A minibinder for a pyridoxamine 5'-phosphate oxidase domain protein

The target is a gammaproteobacterial protein containing a pyridoxamine 5'-phosphate oxidase N-terminal domain.

Target sequence: MLTDDVLTSIEESVLCWLATVDVHGTPNVSPKEMFVAYGKGNQKTHILIANIASPNSVANIRANPAVCLSFVHVFKQKGFKLHGTARILNKDDASFAQKHQALYALTGDDFPFQRIIEIEVLKVNPILSPRYRLFPNTTEEEQIKSALDTYCVKNK

Starting binder, 64 residues: GLTFSITSKADPERAAFFQRYARRKLEAYGLKSDRDKVLFVIQFALTLALMIGAPVELDYEVSN

The two are predicted to dock like this:
Amino acid sequence: MLTDDVLTSIEESVLCWLATVDVHGTPNVSPKEMFVAYGKGNQKTHILIANIASPNSVANIRANPAVCLSFVHVFKQKGFKLHGTARILNKDDASFAQKHQALYALTGDDFPFQRIIEIEVLKVNPILSPRYRLFPNTTEEEQIKSALDTYCVKNK
Amino acid sequence: GLTFSITSKADPERAAFFQRYARRKLEAYGLKSDRDKVLFVIQFALTLALMIGAPVELDYEVSN
Repeated sequence: MLTDDVLTSIEESVLCWLATVDVHGTPNVSPKEMFVAYGKGNQKTHILIANIASPNSVANIRANPAVCLSFVHVFKQKGFKLHGTARILNKDDASFAQKHQALYALTGDDFPFQRIIEIEVLKVNPILSPRYRLFPNTTEEEQIKSALDTYCVKNK
Repeated sequence: GLTFSITSKADPERAAFFQRYARRKLEAYGLKSDRDKVLFVIQFALTLALMIGAPVELDYEVSN
């Protein structure tokens, strides 16, 4: 389900943005730093997110499991948008210990968490700056240079 | 190798957490070029500055 390109993008991203909705359809978008791809063996089909704070995402998922998760590499100007269904895991769930351990590599002892947002990924779409579509020969190096010029103050 | 520090006058504790997190992600990744590592760390500093709404200092050095 998740290709190597998606997995690399996850590893290179600082954070992701999790979209959830309440029972009335009101959206919420929250940043999440600690997220990993997860699945049986080498097949990654899920995303795990360590839920350290942010009760709104948890409340929304319990009422409506539809979610969207997005992440981008700011300098490559590439990323992905993942649609899926989420559920909340805690230590009463049989799989919690294993999934907690998968997240622990990122969180360590500094970021303890008692809840995991587990997303079953149903659809993957790329996020691309328009230049990749308009000019097919566009390289990541060109986009990195352009983004550094746009956002970055040059060093000494 | 790449050495770096991320600091903030406005929220030094959150900056310290982001620095540790960036270090963990760099260590968990496979070997990448120094340029890719620098871009990754710059993204952490930018993200932190946006989240706290205040300037963040990033100091880094590439050696070898």

The target's site combines hydrophobic residues, including V14, L15, F75, L106 and F111, with acidic ones such as E12, E33, D110 and E141. The binder meets it mainly through two helices. Each candidate is made from, and compared with, the current lead, the best design so far. All structures and binding effects are computed, not measured, and may be mistaken.

The first candidate is K32L, in a binder loop where the lysine has no lasting contact with the target. The predicted effect on binding is neutral, so the starting design remains the current lead. The leucine only grazes target E12, which suggests that this position is too peripheral to contribute much.

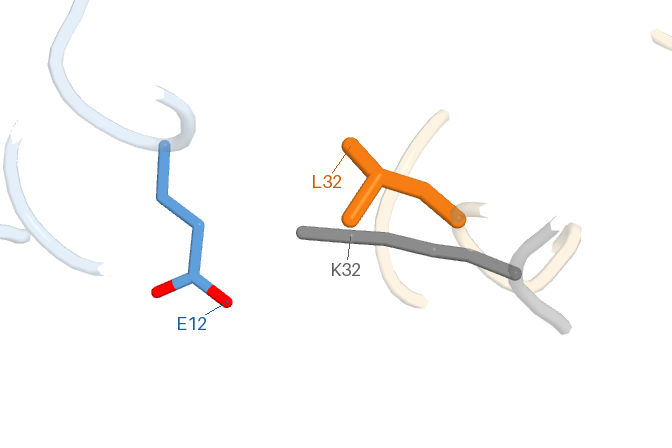
K32L beside target E12, with the old side chain in gray, the new one in orange and target residues in blue. In every panel, a dashed line is a polar contact in that particular model; the discussion ignores those that don't recur across predictions.

R20K replaces a first-helix arginine that forms a salt bridge with target D110. Predicted affinity is essentially unaltered, and the arginine stays. Lysine still touches D110 but without the bridge, so that particular pairing appears dispensable.

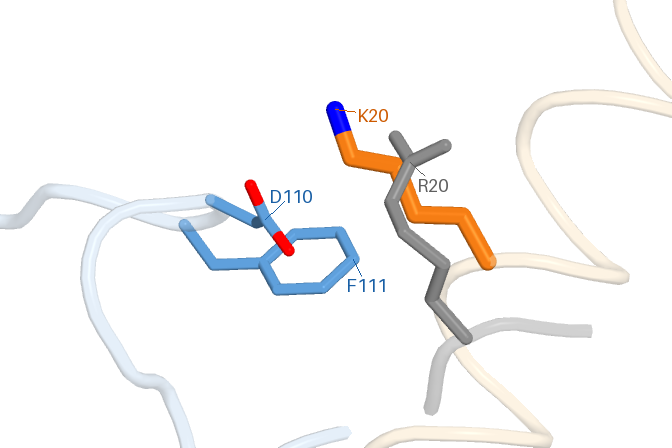
R20K with target D110 and F111.

F17R changes a first-helix phenylalanine that rests against target F111. The binder is predicted to bind more tightly, and this candidate becomes the current lead. Arginine keeps the F111 contact and also reaches D110, while binder R24 gains a hydrogen bond to the backbone of target T107. A long side chain with a positive tip plausibly suits a spot where an aromatic ring adjoins an acid.

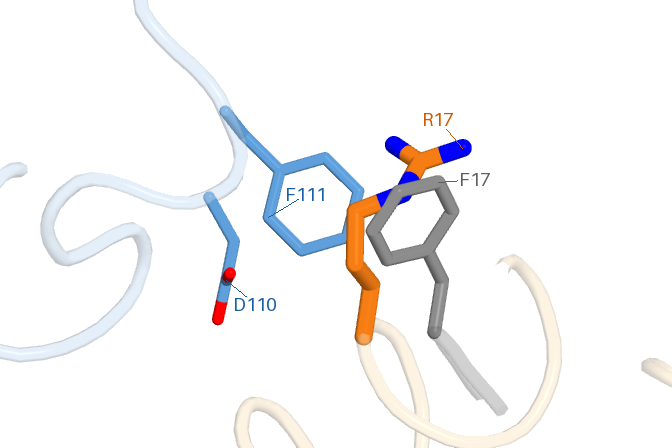
F17R with target D110 and F111.

In the second helix, Q43Y replaces a glutamine that touches target H73 and F75 and hydrogen-bonds to the backbone of E12 and V74. The computed effect is neutral, and the replacement is not kept. Tyrosine lies against target V14, V74 and F75 and bonds to the backbone of V72, apparently trading one set of interactions for a comparable one.

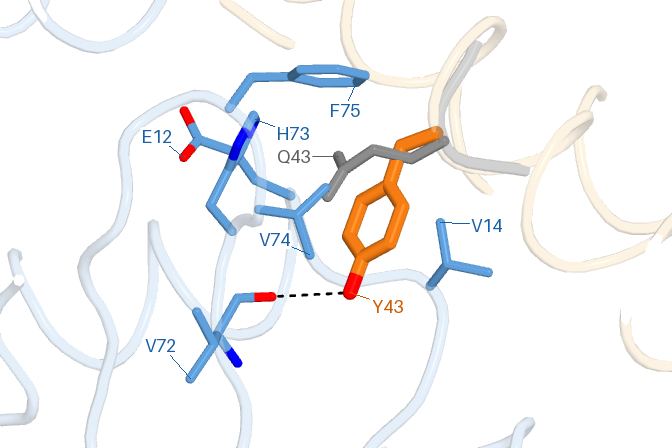
Q43Y with target E12, V14 and V72 through F75.

R24L+R35E changes an arginine in each helix. R24 forms a salt bridge with target D110 and hydrogen-bonds to the backbone of L106 and T107, while R35 pairs with target E141 and touches I144. Predicted affinity is compromised, so both arginines stay. L24 touches target F111 but makes none of the polar links, and E35 has no stable partner. Lost charge pairing is a likely cause, though the cost cannot be divided between the replacements.

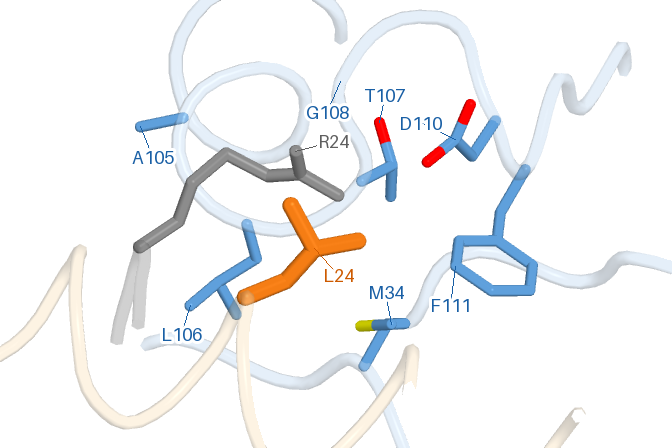
R24L with target M34, A105 through G108, D110 and F111.

R24F alone puts an aromatic ring in place of the arginine that engages target D110 and the nearby backbone. The binder is expected to be far looser than the current lead, which is retained. No reliable bound arrangement emerges, so the new contacts are unknown. A rigid ring that cannot donate hydrogen bonds may be a poor fit here.

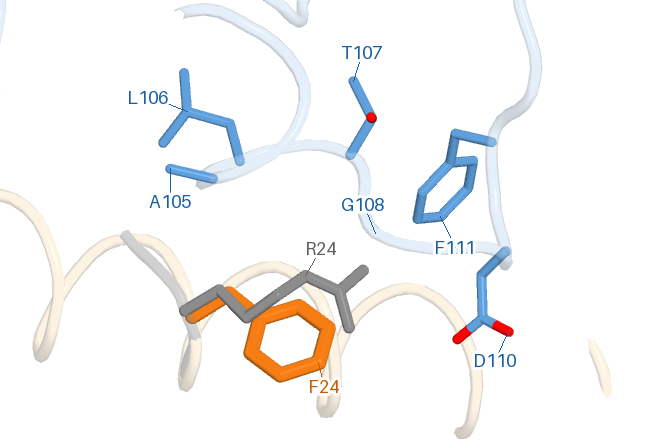
R24F with target A105 through G108, D110 and F111.

F40K replaces a second-helix phenylalanine lying against target E12 and V14. The predicted effect is unfavorable for binding, and the candidate is set aside. Its placement on the target is uncertain, so any explanation is tentative: despite the nearby acid, this position may need a nonpolar side chain beside V14.

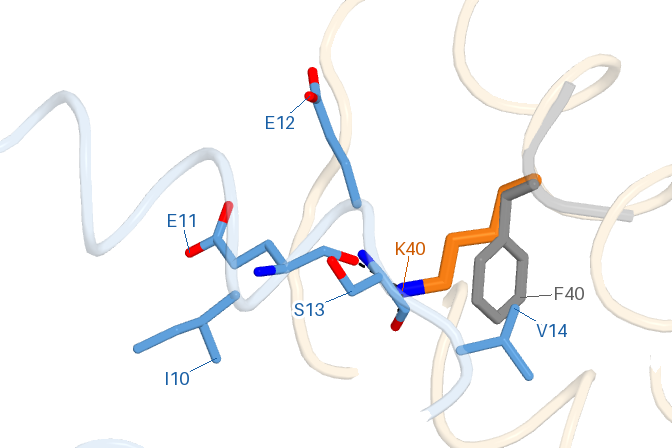
F40K with target I10 through V14.

Y21E changes a first-helix tyrosine that touches target M34 and L106 and hydrogen-bonds to the backbone of E33. Modelled affinity is about the same, and tyrosine is retained. The glutamate contacts target E33, M34 and F111, bringing like charges together at E33. Binder K25 shifts its backbone hydrogen bond from target S13 to E33, which may help compensate.

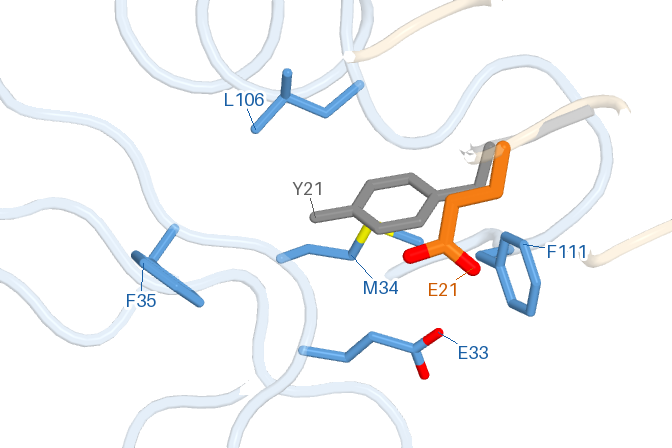
Y21E with target E33, M34, L106 and F111.

F18Q replaces a first-helix ring that contacts target E33 and F111. The binder is predicted to be neither tighter nor looser, so the current lead stands. Glutamine still touches F111, and binder M51 picks up contact with E33, suggesting that the ring is not essential.

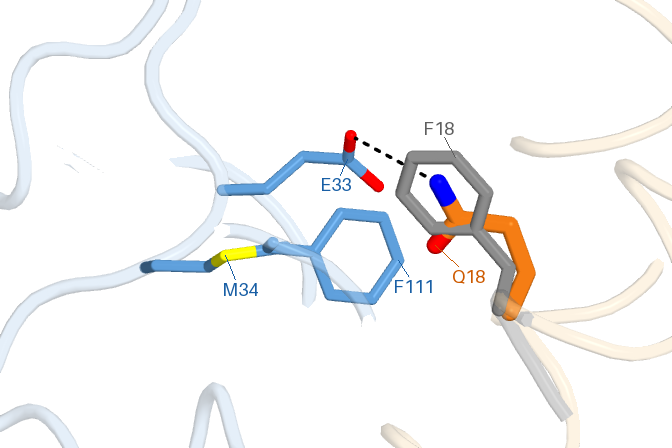
F18Q with target E33, M34 and F111.

K25F changes a first-helix lysine that lies along target E11 and L106 and hydrogen-bonds to the backbone of S13. The computed effect is unfavorable for binding, and lysine stays. Phenylalanine preserves the E11 and L106 contacts but loses the hydrogen bond. The charged tip therefore probably supplies something that surface contact alone cannot.

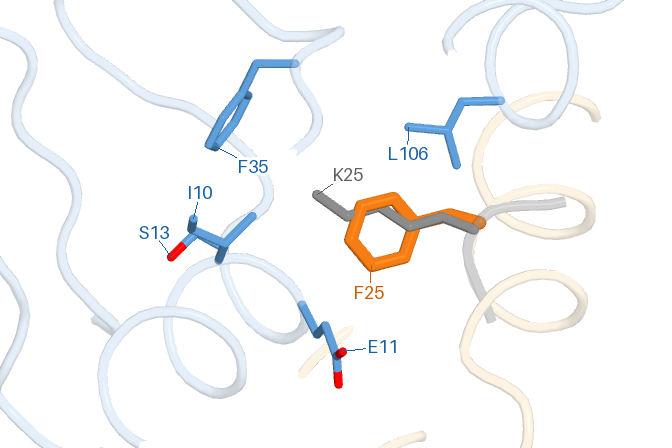
K25F with target I10, E11, S13 and L106.

F18K puts a positive charge where the phenylalanine meets target E33 and F111. Predicted affinity is essentially unaltered, and the replacement is not carried forward. Lysine keeps both contacts and adds a salt bridge with E33. Such a bridge need not be a net gain, perhaps because both charges must shed water to form it.

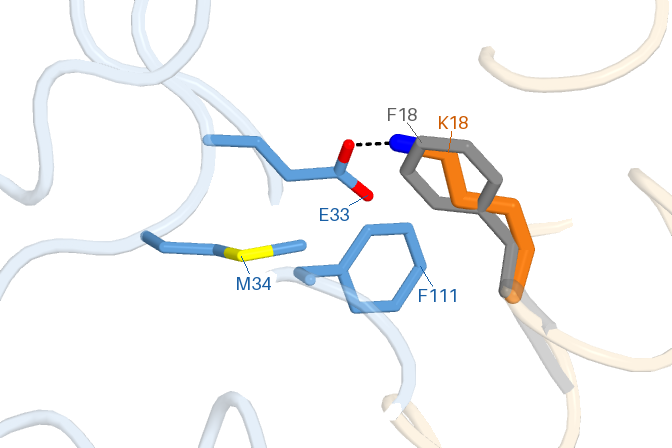
F18K with target E33, M34 and F111.

F40L puts a smaller hydrophobic side chain in place of the ring that touches target E12 and V14. The binder is expected to be tighter, and this becomes the current lead, with F17R retained. Leucine keeps only the E12 contact, while binder R24 gains contact with target A105 and T107, and binder M51 with target E33. The local contacts do not explain the gain, though less bulk may let the helices settle better.

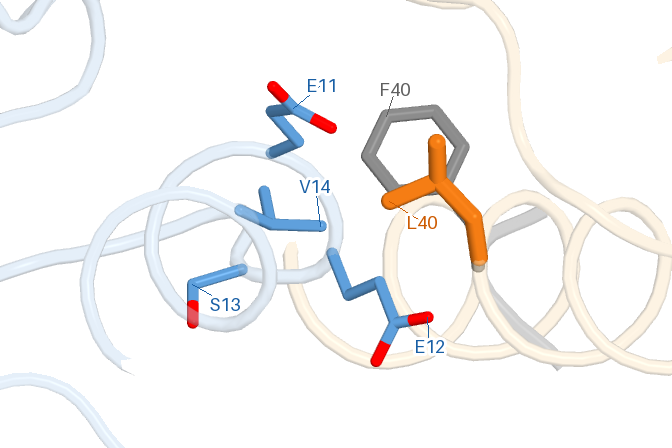
F40L with target E11 through V14.

R24E+R35H replaces R24, which now lies along target A105 through G108 and pairs with D110, and R35, which pairs with target E141 but sits near the like charge of K76. Predicted affinity is severely compromised, and the current lead is kept. Both new residues merely brush the target, and binder R17 loses contact with D110. Repulsion between E24 and target D110 is plausible, but its share is not isolated.

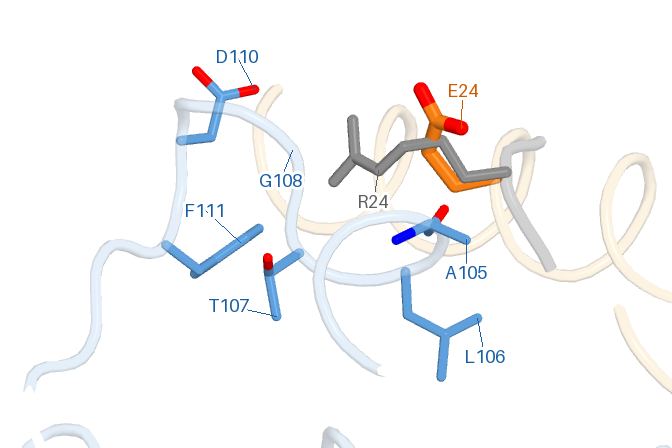
R24E with target A105 through G108, D110 and F111.

R24M exchanges the same arginine, with its backbone hydrogen bonds and D110 salt bridge, for a flexible, uncharged side chain. The binder is predicted to be looser, so arginine stays. Methionine still lies along target L106, T107 and G108, but the polar links are gone. As with the other replacements here, their loss is the likely problem, and filling the space seems insufficient.

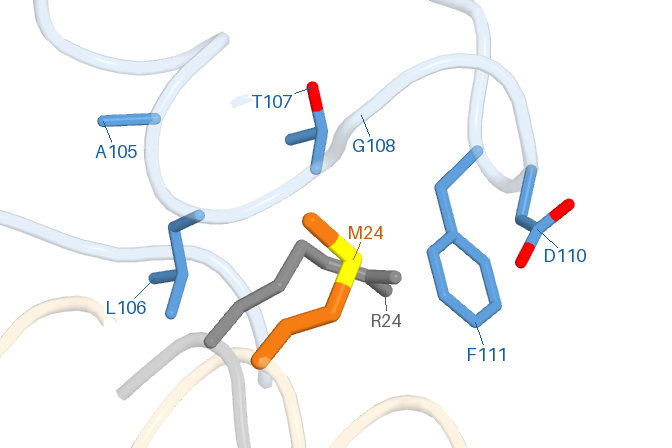
R24M with target A105 through G108, D110 and F111.

F44A+M51R changes two second-helix residues: F44 touches target V14, and M51 touches target E33. The pair is predicted to make a tighter binder and is carried into the current lead. A44 scarcely reaches V14, which binder Y21 and L40 now contact. R51 forms a salt bridge with E33 and hydrogen-bonds to the backbone of target P31. The new polar links, the reduced bulk or both could be responsible, since neither replacement is tested alone.

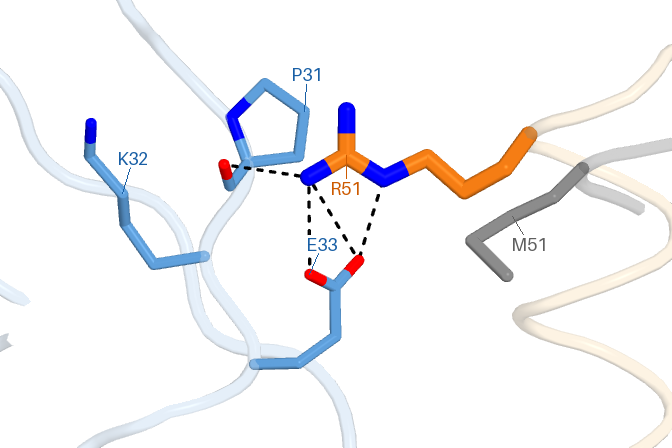
M51R with target P31, K32 and E33.

R17Q+T47Q replaces the arginine against target D110 and F111 and a second-helix threonine against target V14, L15 and E33. The predicted effect is unfavorable for binding, and neither replacement is kept. Q17 retains its neighbors but has no charge, while Q47 gains a hydrogen bond to E33 and loses V14. Either the missing charge or the disturbed fit around V14 might outweigh the new bond.

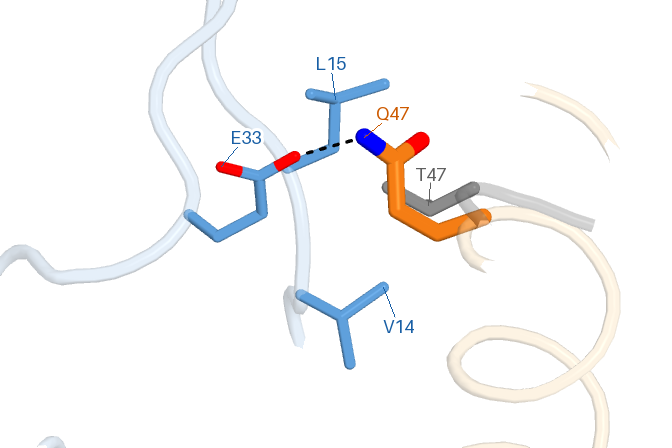
T47Q with target V14, L15 and E33.

The best design overall is F17R+F40L+F44A+M51R. It is predicted to bind far better than the starting design, and its interface is modelled with confidence.

Final sequence: GLTFSITSKADPERAARFQRYARRKLEAYGLKSDRDKVLLVIQAALTLALRIGAPVELDYEVSN

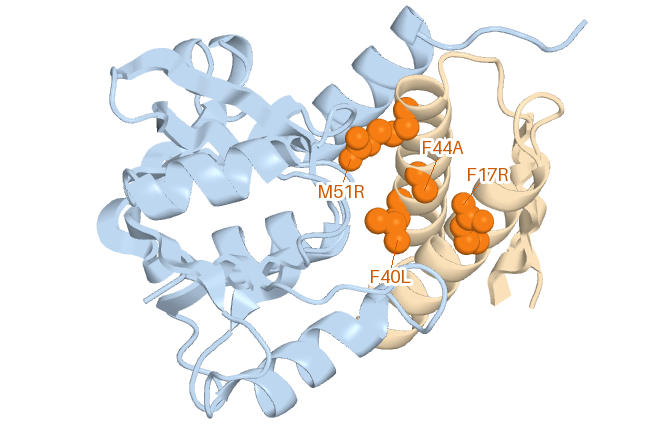
The final complex, with the target in pale blue, the binder in pale orange and side chains that differ from the start as orange spheres.

Against this target, the predictions favor a hydrophobic center bordered by positive side chains that reach the target's acids and exposed backbone. On the binder's first helix, the clearest preference is arginine at 24, engaging target D110 and the backbone of L106 and T107. Lysine at 25 and arginine at 17 are each favored over phenylalanine. On the second helix, L39, I42 and L46 cover target F75, although no candidate varies them, and position 40 does best with leucine. R35, A44, T47 and R51 belong to the favored design, but the evidence for each comes only from paired replacements.

Binder positions 18, 20, 21, 32 and 43 tolerate the replacements tried, even where a salt bridge or hydrogen bond comes or goes. The predictions argue against nonpolar or acidic residues at 24, an aromatic ring in place of the hydrogen-bonding lysine at 25, and lysine at 40.